Helical minibinder design against a putative bacterial nucleotidyltransferase

This site asks a binder to cover hydrophobic surface while accommodating the polar groups in and around it. Its strands present isoleucine, leucine and aromatic side chains alongside serine, threonine and histidine, and the neighbouring loops mix prolines and other nonpolar residues with acids and more histidines. Covering a nonpolar patch is generally favorable, but covering a polar group costs energy unless something replaces the water it loses.

The target is a putative nucleotidyltransferase from bacteria, possibly a single domain of it: MPSNLPSTHSELLERVCNAVTSDDRFIALLIGGSYIHGGLDEHSDLDFVLVVEEKHYADVMATRVDFAQAIGGLISAFTGEHVGEPRLLICLYGPPLVHVDLKFVLASDLDHQIERRAILFARNPDEIEKRVLAGSVLWPNHSSE

The starting binder has 77 residues and meets the site with two helices: MEREEINSMLKYAIKILVKFIAKLAIEFARVASDGDDGDEEERKKKLKRILSMFMEILKAFIKYFEVVKEERRKEEQ

Predicted starting complex, target first:
Amino acid sequence: MPSNLPSTHSELLERVCNAVTSDDRFIALLIGGSYIHGGLDEHSDLDFVLVVEEKHYADVMATRVDFAQAIGGLISAFTGEHVGEPRLLICLYGPPLVHVDLKFVLASDLDHQIERRAILFARNPDEIEKRVLAGSVLWPNHSSE
Amino acid sequence: MEREEINSMLKYAIKILVKFIAKLAIEFARVASDGDDGDEEERKKKLKRILSMFMEILKAFIKYFEVVKEERRKEEQ
């Protein structure tokens, strides 16, 4: 946990973590973006990746707005900005405004990620860490040179 | 004093809205200029979806602005 989070973001992050860890349909929670790169302030977004157990994926996707609402403080939400991307829910929490991205994925999707992410929660940490590291290693080996 | 805080929240929300609009405008331009594969129907479909996302984003932020303004009104009463 970064030590310099604004209180609004810290409280929302905790609510997201609690909502995911208390729901047995989720097997991991990852975070990226400004959180990983440092300098997160009261104007930063929170970019979450929610790893969903395959047998629950369809149900989670069908009820994701209800899930976002249950976190607390949701004002509005809209679907992702990519063409036909059903995995992303863009959420506005507040006031004050905190922009939150909730991206719902399968564990297999982690093998193809091109962005580094931190693990906030995992039911099987060894398996999730393995998949996150696999994506990270491939990406730096192709771009670092 | 509270009015100044609410105005600051609205200015910040407008900045975030502008960031989303800019991201979508860049994506729109990219899709509009991607013509070498030659599928006009698929390109039109993508452009229409991006325009629909502009509308969704605007609606979401209008709702946020209404909530903030209603909160200010209640506090002033």
């Amino acid at each position: 946990m970064p030590s310099n989070l604004p209180s609004t973001h810290s409280e929302l992050l905790e609510r997201v973590c609690n909502a995911v860890t208390s729901d047995d349909r989720f097997i991991a929670l990852l975070i990226g973006g400004s959180y990983i790169h440092g300098g997160l302030d009261e104007h930063s977004d929170l970019d979450f990746v929610l790893v969903v157990e395959e047998k629950h994926y369809a149900d989670v996707m069908a009820t994701r707005v209800d899930f976002a609402q249950a976190i607390g403080g949701l004002i509005s939400a809209f679907t992702g900005e990519h063409v036909g991307e059903p995995r992303l829910l863009i959420c506005l929490y507040g006031p004050p405004l905190v922009h939150v991205d909730l991206k719902f994925v399968l564990a297999s999707d982690l093998d193809h990620q091109i962005e580094r992410r931190a693990i906030l929660f995992a039911r099987n940490p060894d398996e999730i860490e393995k998949r996150v590291l696999a994506g990270s290693v491939l990406w730096p080996n192709h771009s670092s040179e | 004093m509270e009015r100044e805080e609410i105005n600051s929240m609205l200015k910040y929300a407008i900045k975030i809205l502008v960031k989303f609009i800019a991201k979508l405008a860049i994506e729109f331009a990219r899709v509009a200029s991607d013509g070498d594969d030659g599928d006009e129907e698929e390109r039109k479909k993508k452009l229409k979806r991006i325009l629909s996302m502009f509308m969704e984003i605007l609606k979401a932020f209008i709702k946020y602005f209404e909530v903030v303004k209603e909160e200010r009104r209640k506090e002033e009463q």

Every structure and binding effect described here comes from computation, not measurement. Each step applies one or more swaps to the parent sequence, meaning the best design up to that point.

Step 1. Once K23R/A60T is introduced, the predicted interaction with the target stays about the same. On helix 1, R23 reaches the target's V83, where lysine had no steady partner. On helix 2, T60 hydrogen-bonds to the target's S76 and packs against F78, much as alanine did with its backbone and methyl group. The binder's K19 gains a salt bridge to the target's D45, while its K63 stops packing against I75. The added contacts bring no net benefit, and the parent sequence stays.

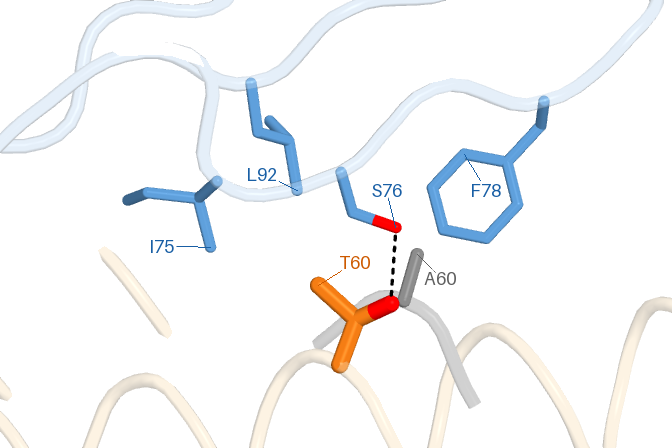
A60T is shown near the target's I75, S76, F78 and L92, with the old side chain gray, the new one orange and target residues blue. In every panel, a dashed line is a polar contact in that particular model; the description keeps to bonds found in a majority of the models.

Step 2. Variant M53Q/K63N is predicted to lower affinity. In helix 2 of the parent sequence, M53 lies against the target's E81, and K63 packs against I75 and hydrogen-bonds to its backbone. The variant has no reliable placement on the target, so its contacts are unknown and neither swap can be singled out. Both are dropped.

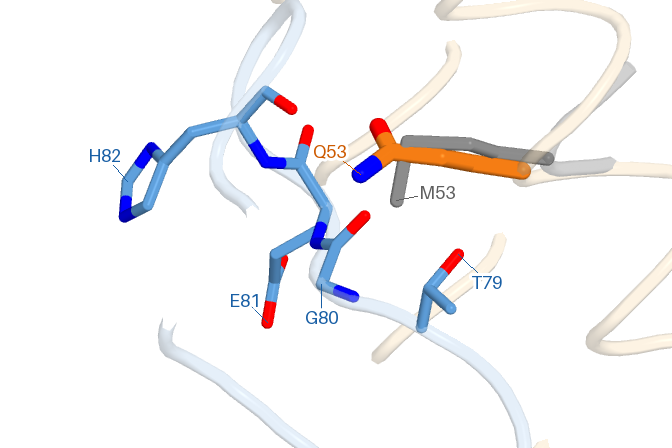
M53Q, laid onto the earlier design's pose, is shown with the target's T79, G80, E81 and H82.

Step 3. Predicted affinity after K23Y/A60V stands below that of the parent sequence, and the pair is set aside. No dependable complex emerges. Valine may crowd the spot where the binder's A60 meets the target's S76 and F78, without the hydroxyl that let threonine bond there. The bulky tyrosine at binder position 23 could equally be responsible.

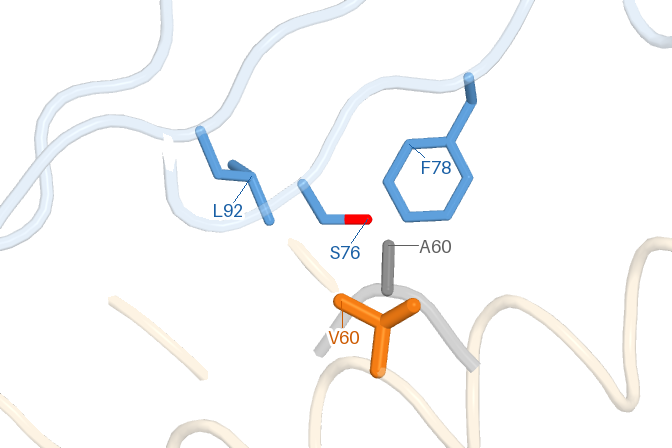
A60V is shown with the target's S76, F78 and L92.

Step 4. Against the parent sequence, E56M is predicted to make a poorer binder and is not kept. E56, on helix 2, only grazes the target's F78 and T79, yet with methionine the binding geometry becomes uncertain. The contacts do not explain this; the acid may matter for helix stability or overall charge.

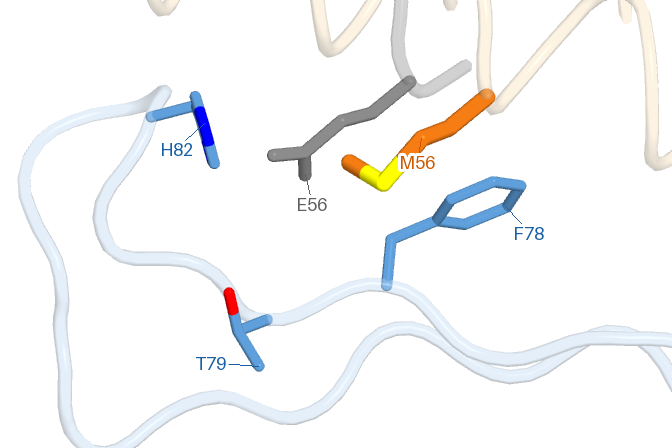
E56M is shown with the target's F78, T79 and H82.

Step 5. With E56Q/Y64S, the predicted interaction weakens sharply, and no trustworthy binding mode remains. The binder's Y64 normally packs against the target's I75, P95 and L97 and hydrogen-bonds to the L97 backbone. Serine is too short to span that space, a plausible cause, although the acid at position 56 is also gone. Neither swap is retained.

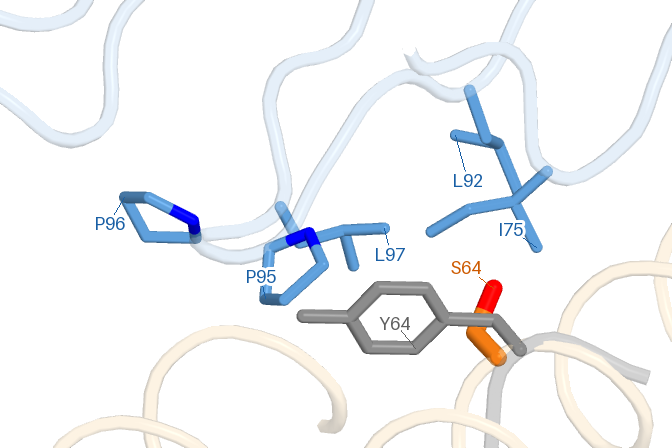
Y64S is shown with the target's I75, L92, P95, P96 and L97.

Step 6. Variant M9N is predicted to enhance affinity and becomes the parent sequence. At this helix 1 position, methionine and asparagine both pack against the target's P96, so the contacts offer no clear explanation. A short amide may suit the edge of a loop better than a long, flexible side chain.

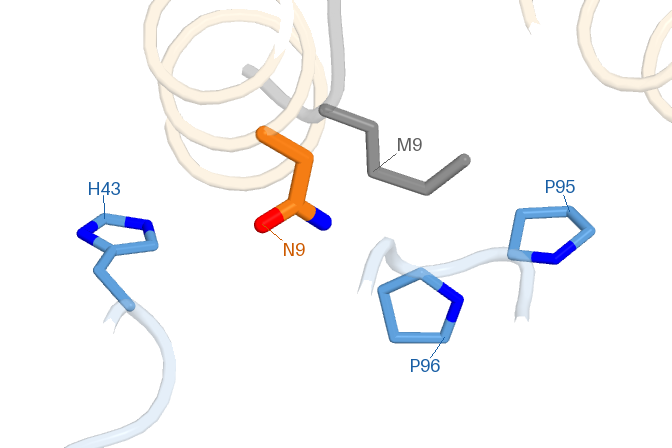
M9N is shown with the target's H43, P95 and P96.

Step 7. Computed affinity after E56K/F61L falls far below that of the parent sequence, which stays in place. The binder's F61, on helix 2, had rested against the target's F78 and L92; the variant cannot be placed with confidence. Leucine may fill this hydrophobic patch less well than a ring, but the charge reversal at binder position 56 could account for some or all of the loss.

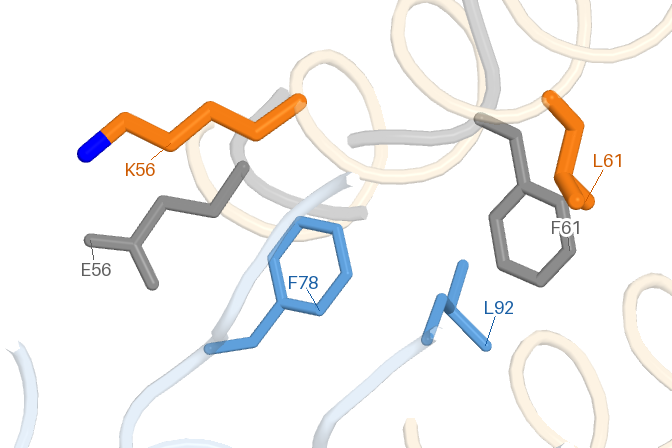
F61L and E56K are shown with the target's F78 and L92.

Step 8. E56R/Y64F is expected to leave a much poorer binder, again without a settled position on the target, and is discarded. Phenylalanine keeps the ring of the binder's Y64 but lacks the hydroxyl that presumably bonds to the target's L97 backbone. That bond may be important, although the accompanying loss of the binder's E56 prevents a clean test.

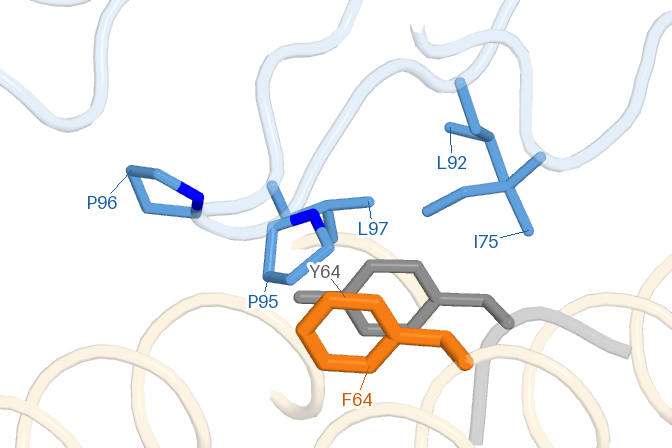
Y64F is shown with the target's I75, L92, P95, P96 and L97.

Step 9. Once M53S is introduced, the modelled interaction is essentially unaltered. Methionine packs against the target's E81 and H82, whereas serine only brushes H82. This packing therefore seems to contribute little, and the parent sequence keeps its methionine.

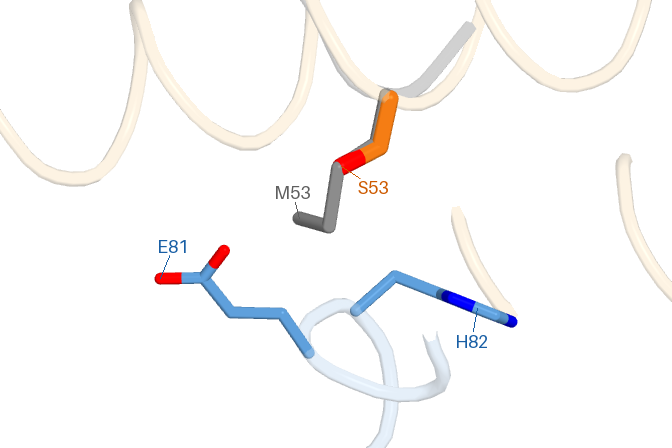
M53S is shown with the target's E81 and H82.

Step 10. Variant F20H comes out as affinity-enhancing in the prediction and is carried forward. On helix 1, phenylalanine packed against the target's F78, H82, I90 and H99. Histidine keeps the packing with F78, H82 and I90 and adds hydrogen bonds to H82 and H99. A polar ring probably suits this spot because it covers hydrophobic surface while giving the target's histidines a partner. Nearby, the binder's Y12 gains a hydrogen bond to D45, and its I16 settles against H99.

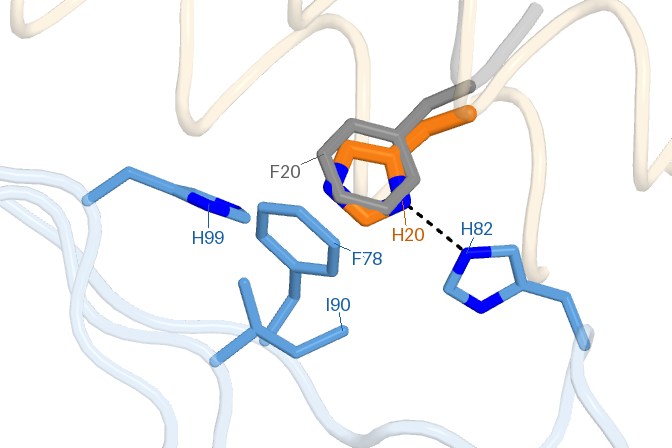
F20H is shown with the target's F78, H82, I90 and H99.

Step 11. Predicted affinity after V67L stands far below that of the parent sequence, so valine stays. V67, on helix 2, touches the target's I75 and P95, but leucine keeps only I75. The binder's V68 also loses P95, and its Y64 loses the hydrogen bond to the L97 backbone. The longer side chain appears to push this end of the helix away from the target's proline loop.

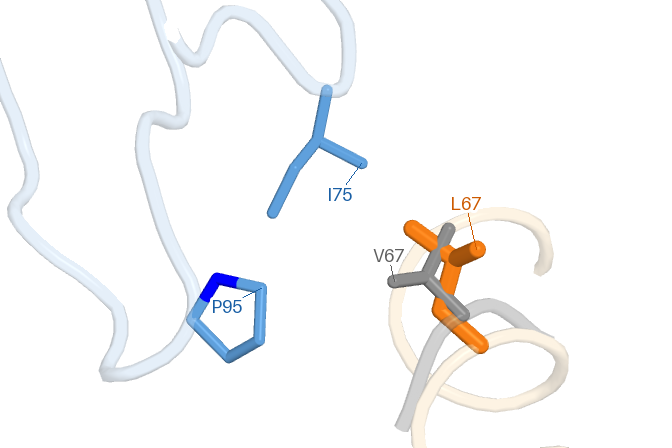
V67L is shown with the target's I75 and P95.

Step 12. Against the parent sequence, Y12L/K19R is predicted to give a better binder, and both helix 1 swaps are adopted. Leucine preserves tyrosine's packing against the target's H43 and L97 while giving up hydrogen bonds to D45 and the H43 backbone. R19 forms a salt bridge with D45, where lysine had no steady contact. Dividing the work between a hydrophobe and a cation may be the advantage, though neither swap is tested alone.

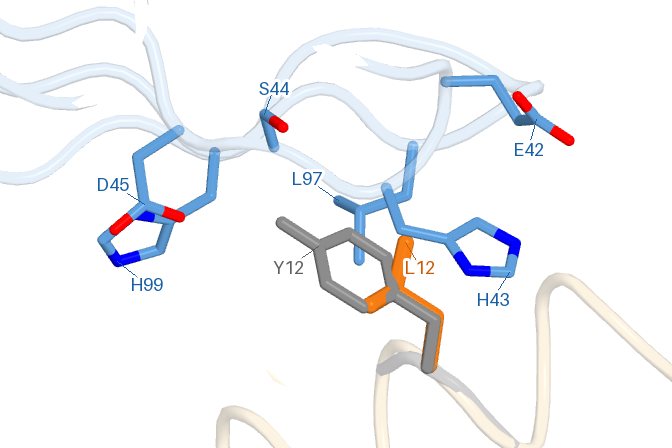
Y12L is shown with the target's E42, H43, S44, D45, L97 and H99.

Step 13. With E5R, the predicted interaction weakens, and the swap is dropped. Neither residue at this early helix 1 position holds a contact with the target, but the binder's M1 loses its packing against the target's P96. The effect may be indirect, since acids tend to stabilize the start of a helix and cations tend not to.

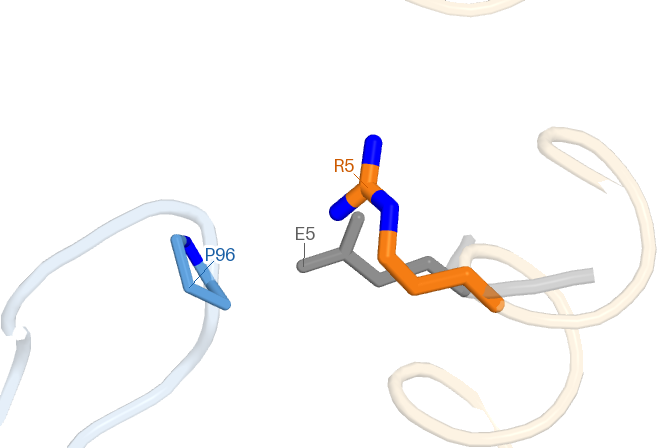
E5R is shown with the target's P96.

Step 14. Variant A13R is predicted to lower affinity greatly and goes no further. A13, on helix 1, only just reaches the target's L97, and with arginine no credible complex is found. There is probably too little room for a long, charged side chain beside this hydrophobic surface.

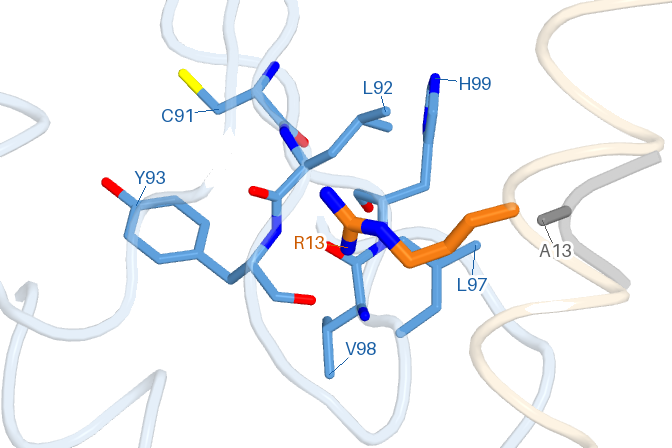
A13R, laid onto the earlier design's pose, is shown with the target's C91, L92, Y93, L97, V98 and H99.

Step 15. Computed affinity after E5D is about level with that of the parent sequence, which is retained. Aspartate, like glutamate, makes no lasting contact with the target. Together with E5R, this suggests that charge matters more than side-chain length here.

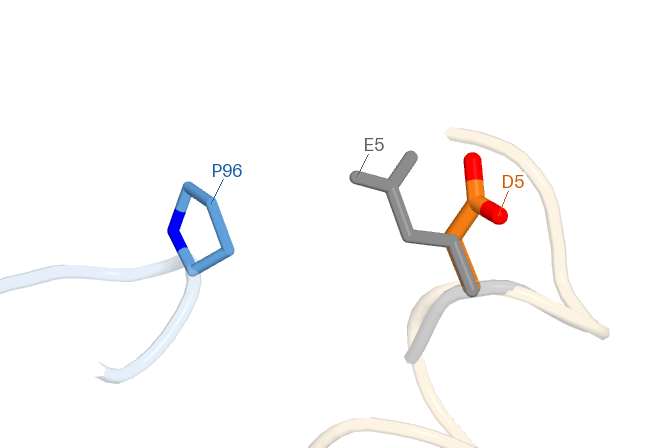
E5D is shown with the target's P96.

Step 16. F54L/K63A is predicted to yield a better binder, and both helix 2 swaps are kept. Position 54 has no steady target contact with either side chain. A63 gives up lysine's packing and backbone hydrogen bond at the target's I75 and only skims I75 and S76, while the binder's E27 gains contact with V83. These changes do not readily explain the gain; alanine's helix preference or altered packing within the binder could contribute.

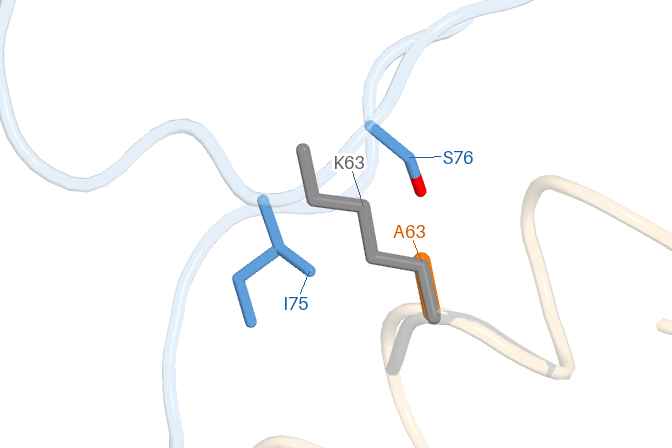
K63A is shown with the target's I75 and S76.

The best design overall carries M9N/Y12L/K19R/F20H/F54L/K63A. It has a confidently modelled interface and is predicted to bind far better than the starting binder.

Final sequence: MEREEINSNLKLAIKILVRHIAKLAIEFARVASDGDDGDEEERKKKLKRILSMLMEILKAFIAYFEVVKEERRKEEQ

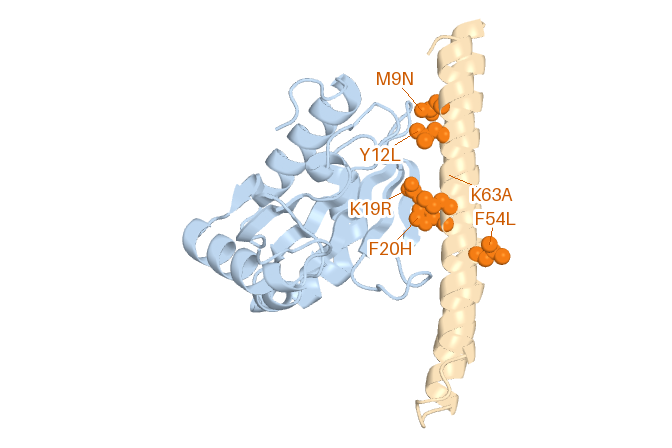
The final complex is shown with the target pale blue, the binder pale orange and the side chains that differ from the start as orange spheres.

The predictions favor a close hydrophobic fit with well-placed polar partners. On binder helix 2, A60 and F61 lie against the target's F78, with F61 also reaching L92, while Y64 and V67 cover I75 and P95. A small residue at 60, an aromatic at 61 and tyrosine at 64 are the cautious choices, although these positions are only tested in paired swaps. The evidence for a compact side chain at 67 is direct.

On binder helix 1, the predictions favor histidine at 20, bonding to the target's H82 and H99, and leucine at 12, against H43 and L97, together with arginine at 19 for D45. They also favor asparagine at 9 beside the target's P96, where it hydrogen-bonds to the L97 backbone in the final model. Binder position 53 tolerates serine, and the lysine contacts at 63 appear dispensable.

The changes to avoid in the binder are extra length at 67, a large cation at 13, a positive charge at 5 and replacement of E56. Every variant lacking that glutamate is predicted to bind less well, even though it hardly touches the target.